The target is a palmitoyl-protein hydrolase: MSSSLRYGIRPEHVIVYGQSIGTVPSVDLASRYESAAVILHSPLTSGMRVAFPDTKKTYCFDAFPNIDKISKVTSPVLVIHGTEDEVIDFSHGLALYERCQRPVEPLWVEGAGHNDVELYGQYLERLKQFVAHELVNL

The starting binder is a nanobody, numbered sequentially along its chain: EVQLLESGGGEVQPGGSLRLSCAASGFTISNYVMHWYRQAPGKQREWVSTIFYKGKEYYAESVKGRFTISRDNAKNTLYLQMSSLRAEDTAVYYCARYRPDDEPYPVWGQGTLVTVKP

Here is the predicted structure of the unmutated complex.
Amino acid sequence: MSSSLRYGIRPEHVIVYGQSIGTVPSVDLASRYESAAVILHSPLTSGMRVAFPDTKKTYCFDAFPNIDKISKVTSPVLVIHGTEDEVIDFSHGLALYERCQRPVEPLWVEGAGHNDVELYGQYLERLKQFVAHELVNL
Amino acid sequence: EVQLLESGGGEVQPGGSLRLSCAASGFTISNYVMHWYRQAPGKQREWVSTIFYKGKEYYAESVKGRFTISRDNAKNTLYLQMSSLRAEDTAVYYCARYRPDDEPYPVWGQGTLVTVKP
Repeated sequence: MSSSLRYGIRPEHVIVYGQSIGTVPSVDLASRYESAAVILHSPLTSGMRVAFPDTKKTYCFDAFPNIDKISKVTSPVLVIHGTEDEVIDFSHGLALYERCQRPVEPLWVEGAGHNDVELYGQYLERLKQFVAHELVNL
Repeated sequence: EVQLLESGGGEVQPGGSLRLSCAASGFTISNYVMHWYRQAPGKQREWVSTIFYKGKEYYAESVKGRFTISRDNAKNTLYLQMSSLRAEDTAVYYCARYRPDDEPYPVWGQGTLVTVKP
């Protein structure tokens, strides 16, 4: 938020986008400051351990539970999650969506896993609709 | 020990109905997110339906209007009522439990085979 002010951008014009573990800082930031919207792509709720097979790393996110912070986000929230995600189970996206104050129509990408959501045409179409048509009317 | 046991599969004609059951032991199903998934031979596992703690239900587009997820908390059993069955519904059906707050992986049952004749 304060970095946006250095560049002459007002916080209410900023969209916060987080993907996977990047949703942790995204939700934290959005829980503290109002923005135009928040987009959560393949988010996690809290989880003790998350294994990322392609990096062979395991992360612990106990200190930054998205599930506890998402209810404090006052901006519109778009949740996107693949139904076949074997890294972060689809129910993480569902749980976060259910706790949002201002959810918009979510995108459940049937057939998508963790790393291929953006390859589905639905992904780009939903983002365009959200940004071009829904946000202009909020 | 946590166990999930699916039953109710079998052969059915197109347009027919079946009711699948998933008997749970070692935990209380109403405290968990419960899923149905299916896997046809040679294909990837495919999400079918989910029921949340408070009973909110979600369905894959291909089964919406034909399948109903439910549970009986007194019997600790998850159900999938399937109607208007089609050949493409032929698969092994699995139930799974999951809790996003404290589990990294679902717990899966062994599956029950549903065959819809061509």

Every structure and binding outcome here comes from computational prediction rather than measurement.

## Step 1: P106K

What happens when lysine replaces Pro106 in the binder's CDR3 loop?

Result: The ranking is about the same, so the starting design stays. Proline only grazes target Asp89, whereas lysine forms a salt bridge with it. However, the binder shifts and trades contacts elsewhere, which may cancel the benefit.

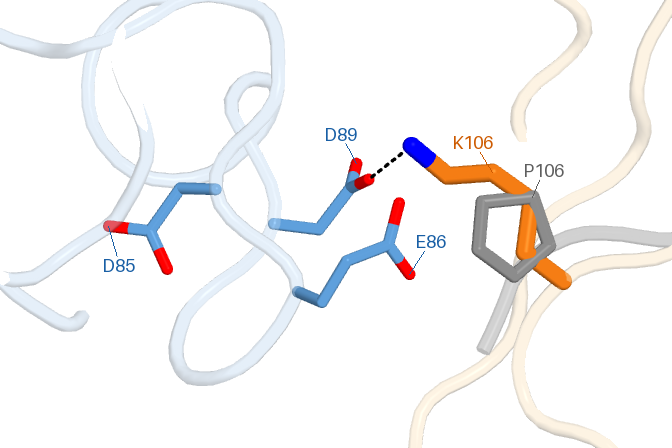
P106K near target Glu86 and Asp89, with the old binder overlaid on the new pose (old side chain gray, new orange, target blue). In every panel, a dashed line is a polar contact in that particular model; the text counts only contacts that most of the models share.

## Step 2: F52Y

How does tyrosine compare with Phe52 in CDR2?

Result: It ranks worse. Phenylalanine rests against Leu94 and Ala95 on a target helix, and the variant cannot be placed reliably. An added hydroxyl may be a poor match for this nonpolar patch.

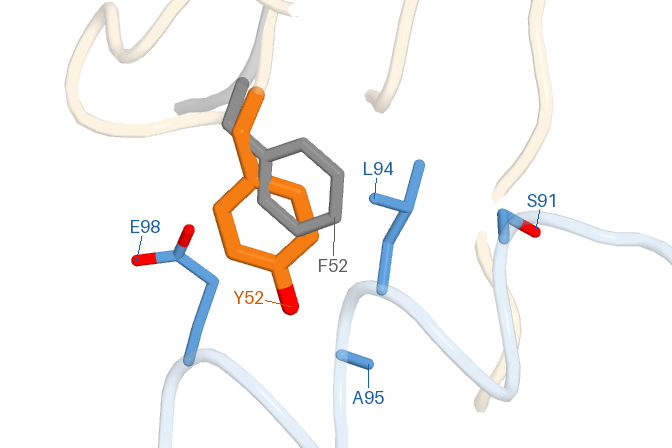
F52Y beside target Leu94 and Ala95.

## Step 3: Y98E

What does glutamate do in place of CDR3's Tyr98?

Result: Computed binding goes down. Tyrosine lies against target Asp89, Ser91 and His92, hydrogen bonding to the histidine. The variant's placement is uncertain, but losing the ring and bringing negative charge near Asp89 are both plausible costs.

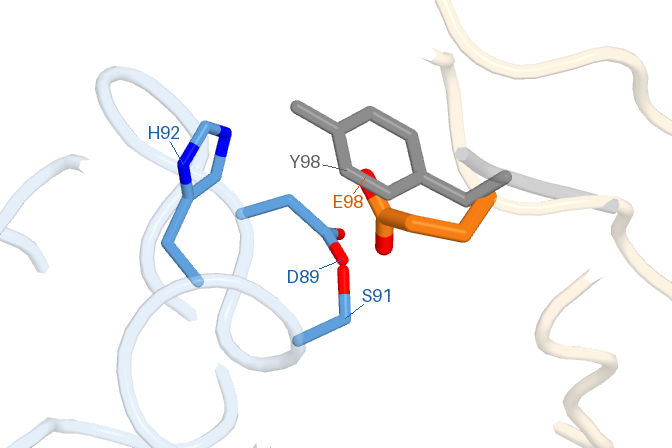
Y98E overlaid on the earlier pose, with target Asp89, Ser91 and His92.

## Step 4: F52L

How does leucine fare at CDR2 position 52?

Result: It ranks better and becomes the best design so far. Leucine keeps the contact with target Leu94 and exchanges Ala95 for Glu98, which binder Tyr58 now touches too. A smaller hydrophobic side chain may let the loop settle against the helix.

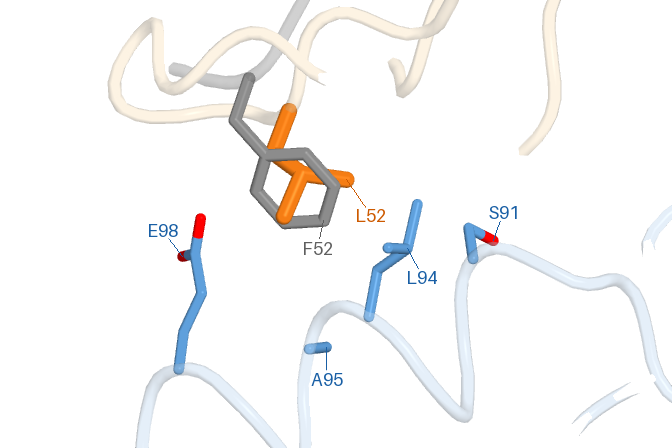
F52L with target Leu94, Ala95 and Glu98.

## Step 5: E103T

What if Glu103 in CDR3 becomes threonine?

Result: A large predicted loss. Glutamate only brushes target Arg49, and the variant has no dependable binding geometry. Longer-range charge attraction might matter, but so faint a contact does not explain the drop.

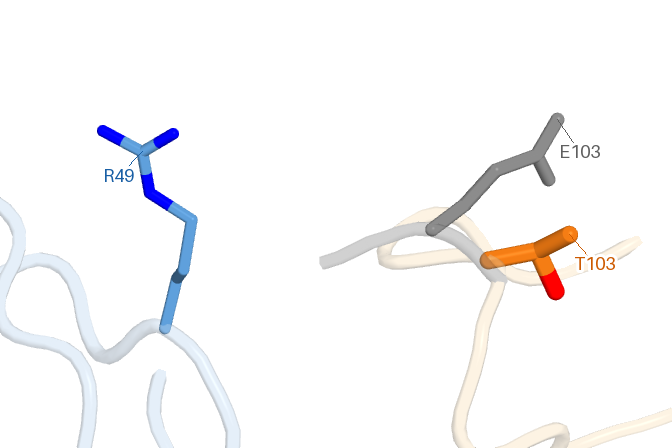
E103T near target Arg49.

## Step 6: P100D

How does aspartate compare with Pro100 in CDR3?

Result: It ranks far worse. Proline sits against target His92, while the variant's position is unresolved. A charged group may be costly to shield from water here.

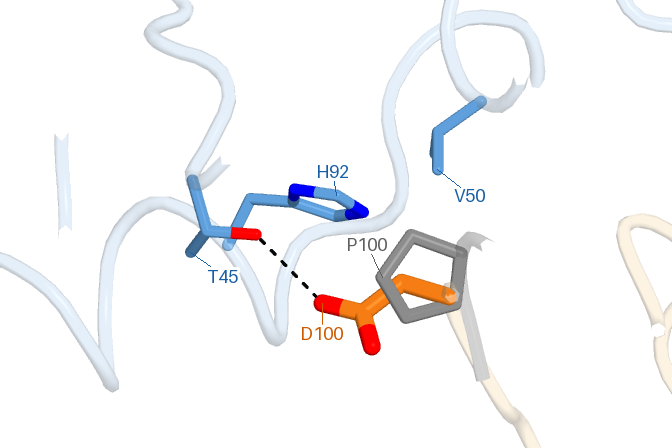
P100D with target Thr45, Val50 and His92.

## Step 7: K56S

What comes of shortening CDR2's Lys56 to serine?

Result: A predicted gain, and the swap is carried forward. Lysine leans on target Glu98 without forming a salt bridge, whereas serine makes a hydrogen bond to it. Framework Arg45 also gains a salt bridge to target Glu84. A short, well-placed donor seems more useful here than a long, flexible opposite charge.

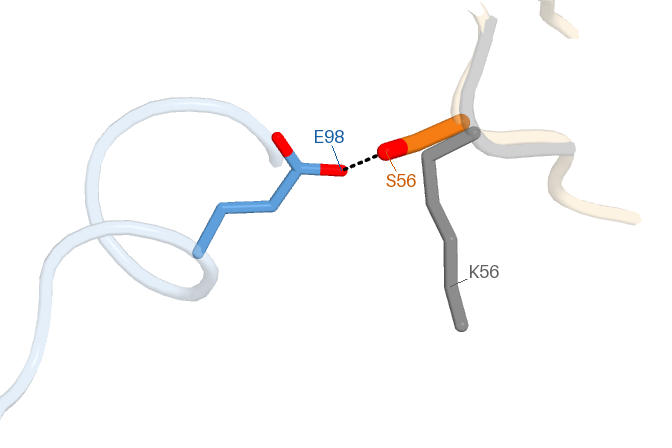
K56S beside target Glu98.

## Step 8: Y98S

What about serine in place of binder Tyr98?

Result: Computed binding goes down. Serine hydrogen bonds to target Ser91 but gives up tyrosine's contacts with Asp89 and His92. New contacts elsewhere apparently cannot make up for the missing ring and its hydrogen bond.

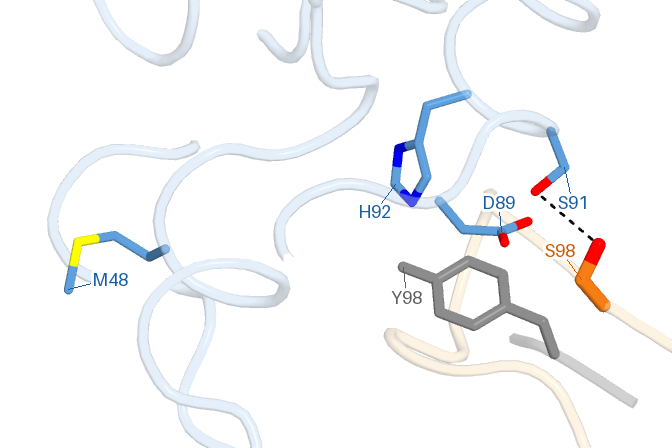
Y98S with target Asp89, Ser91 and His92.

## Step 9: R99N

What happens when CDR3's Arg99 becomes asparagine?

Result: The design ranks worse. Neither residue touches the target consistently, yet binder Leu52 loses target Glu98 and binder Pro100 loses target His92. The effect may be indirect, through the loop's shape.

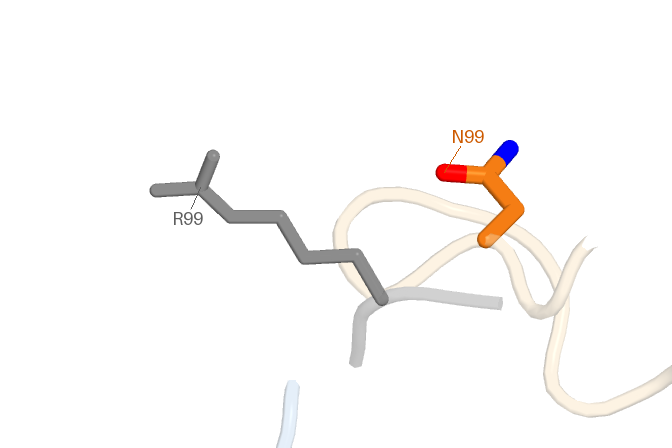
R99N, with no target residue close enough to draw.

## Step 10: V33Y/Y58F/P100I

How does a swap in each of the three CDRs play out?

Result: A predicted loss. Binder Tyr33 adds target Ala95 to its contacts, and binder Ile100 adds target Thr45. But binder Phe58, lacking a hydroxyl, loses the hydrogen bond to target Glu98, and framework Arg45 loses salt bridges to target Glu84 and Glu86. The polar losses may outweigh the extra packing, though no single swap can be blamed.

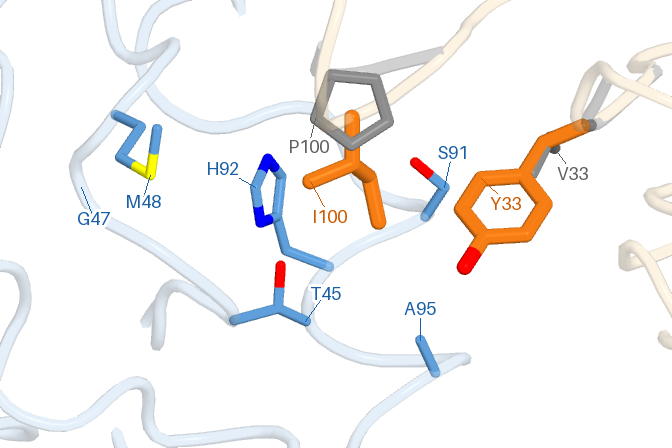
P100I and V33Y with target Thr45, Ser91, His92 and Ala95.

## Step 11: P100V/Y105E/P106K

What do three swaps within CDR3 do together?

Result: Computed binding goes up, and all three join the best design so far. Binder Val100 keeps target His92 and adds Arg49. Binder position 105 trades its contact with target Ala51 for a light touch on Arg49, while binder Lys106 forms salt bridges with target Glu86 and Asp89.

Matching that acidic patch plausibly helps, but P106K alone made no clear difference earlier, so the credit belongs to the combination.

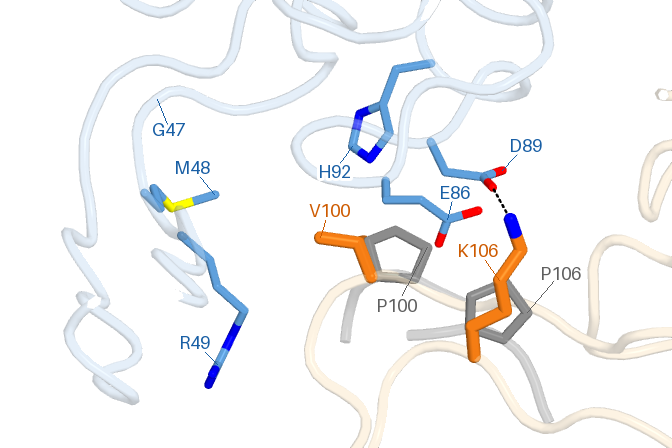
P100V and P106K with target Arg49, Glu86, Asp89 and His92.

## Step 12: D101Y

How does tyrosine fare in place of CDR3's Asp101?

Result: It ranks worse. Aspartate has no lasting partner on the target, and tyrosine merely skims target Ser46, Arg49 and Cys60. These contacts leave the loss unexplained.

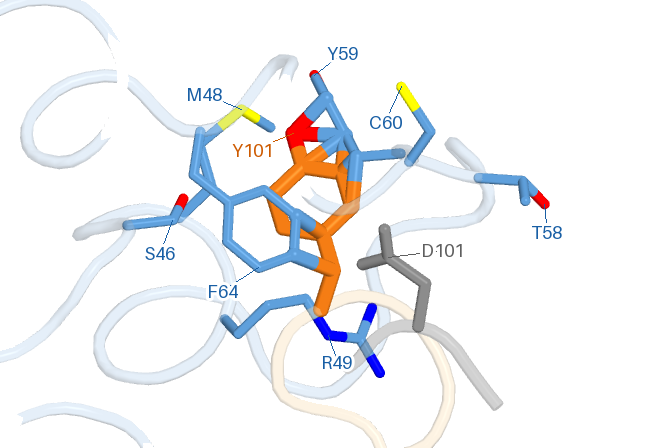
D101Y near target Ser46, Arg49 and Cys60.

## Step 13: L52V

What if binder Leu52 shrinks to valine?

Result: A predicted loss. Valine hardly reaches target Leu94 and Glu98, which leucine sits against, and binder Lys106 loses its salt bridge to target Glu86. With the aromatic residues also trailing leucine, this site appears to prefer an intermediate size.

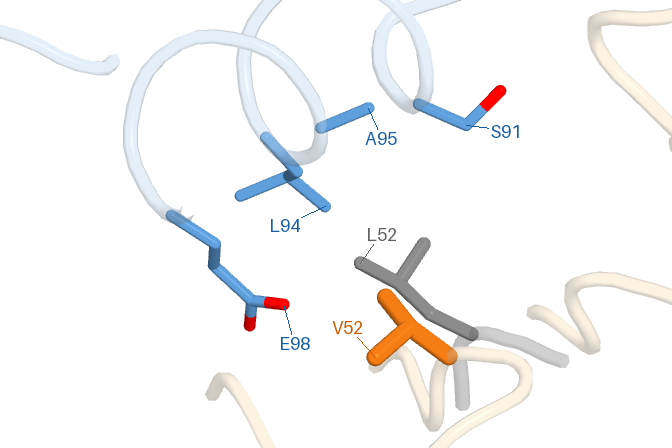
L52V beside target Leu94 and Glu98.

## Step 14: Y98W

How does tryptophan compare with binder Tyr98?

Result: Computed binding drops sharply. Tryptophan still touches target Asp89 but loses both the packing and the hydrogen bond with His92. The binder shifts, and its Lys106 separates from target Glu86, suggesting that the larger ring does not fit the same space.

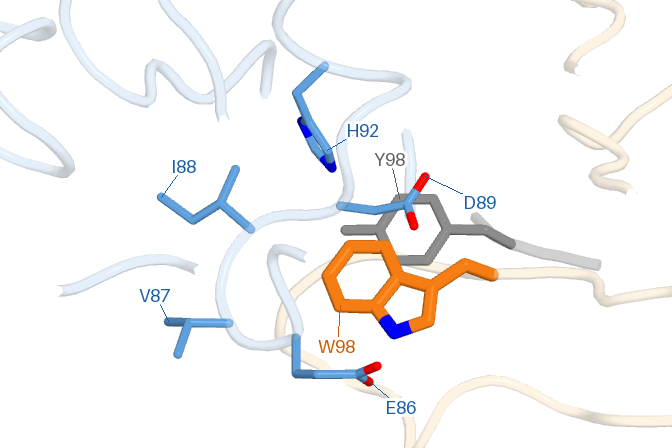
Y98W near target Glu86, Asp89 and His92, with the old binder overlaid on the new pose.

## Step 15: Y98S

What does serine do at binder position 98 now that CDR3 has changed?

Result: It ranks far worse. Serine hydrogen bonds to target Asp89 and Ser91 but leaves His92. Meanwhile, binder His35 and Tyr58 lose their hydrogen bonds to target Asp89 and Glu98, respectively. Tyrosine's ring may help hold the wider interface in register.

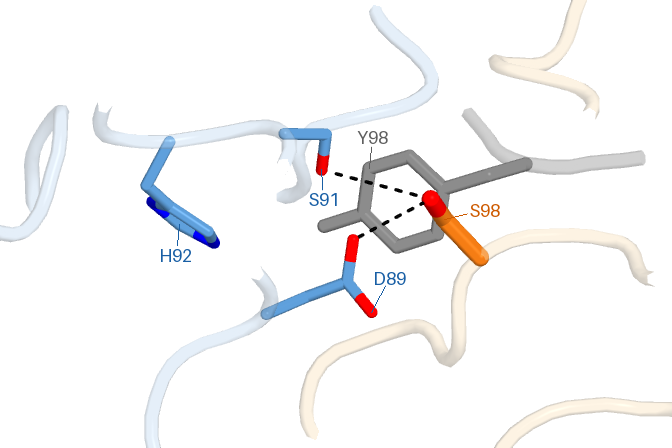
Y98S beside target Asp89, Ser91 and His92.

## Step 16: Y98T/V100D/D101Y

What happens when threonine, aspartate and tyrosine enter CDR3 together?

Result: A large predicted loss, with no reliable model of the complex. The swaps remove binder Tyr98 and Val100, both partners of target His92. That fits earlier losses at these positions, though the individual effects cannot be separated.

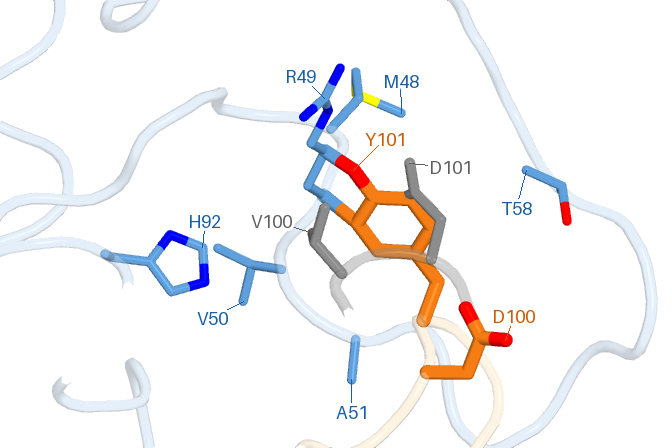
D101Y and V100D with target Met48, Arg49 and His92.

## Step 17: L52Y/Y58L/E105Y

What if CDR2's leucine and tyrosine trade places while CDR3 position 105 returns to tyrosine?

Result: The design ranks far worse, and its placement is uncertain. Binder Leu52 and Tyr58 both cover target Leu94 and Glu98, and leucine cannot supply Tyr58's hydrogen bond. Removing binder Glu105 from near target Arg49 could also contribute.

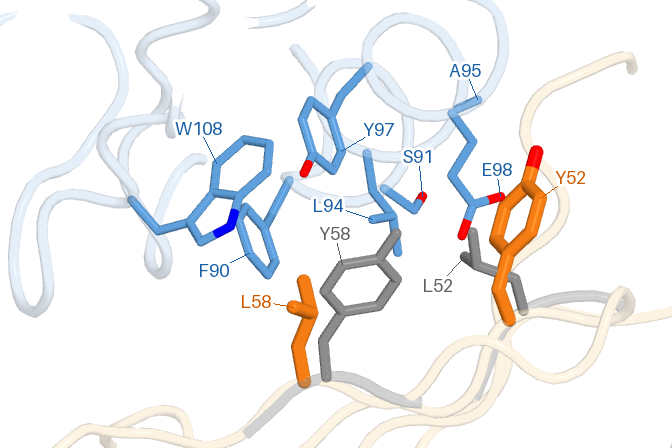
L52Y and Y58L with target Leu94, Tyr97 and Glu98.

## Step 18: K106H

How does histidine fare in place of CDR3's Lys106?

Result: Computed binding falls steeply. Lysine bridges target Glu86 and Asp89, while the variant finds no convincing arrangement. Histidine is shorter and mostly uncharged at neutral pH, so it probably cannot maintain those salt bridges.

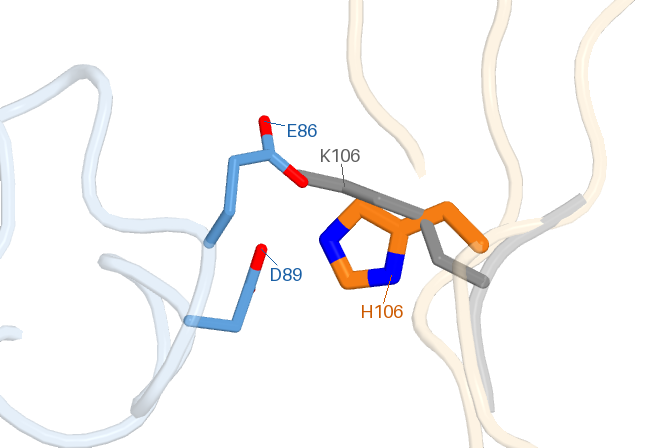
K106H overlaid on the earlier pose, with target Glu86 and Asp89.

## What this target wants

The best design overall carries F52L/K56S/P100V/Y105E/P106K. It ranks far better than the start, with moderate confidence in its predicted interface.

Its sequence is: EVQLLESGGGEVQPGGSLRLSCAASGFTISNYVMHWYRQAPGKQREWVSTILYKGSEYYAESVKGRFTISRDNAKNTLYLQMSSLRAEDTAVYYCARYRVDDEPEKVWGQGTLVTVKP

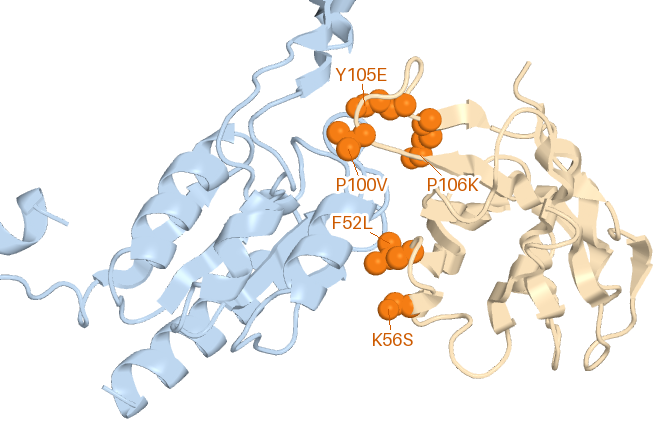
The final complex, with the target pale blue, the binder pale orange and the changed side chains as orange spheres.

The predictions favor a binder that covers the target helix from Phe90 to Glu98 and complements the acidic residues just before it. In CDR2, that means a medium-sized hydrophobic leucine at 52 against target Leu94, with Ser56 and Tyr58 offering hydroxyls to target Glu98.

In CDR3, they favor Tyr98, which hydrogen bonds to target His92 and outranks every replacement tried. A compact nonpolar residue suits binder position 100. Alongside Val100 and Glu105, a lysine at 106 pairs with target Glu86 and Asp89.

Binder Val33, His35, Tyr37, Trp47, Thr50 and Glu61 supply further packing and hydrogen bonds in both the starting and final models, though none was tested alone.

The predictions disfavor aromatic rings or valine at binder position 52, aspartate at 100 and histidine at 106. They also argue for care with binder Arg99, Asp101 and Glu103, where swaps lower computed binding even though these residues make little or no contact with the target.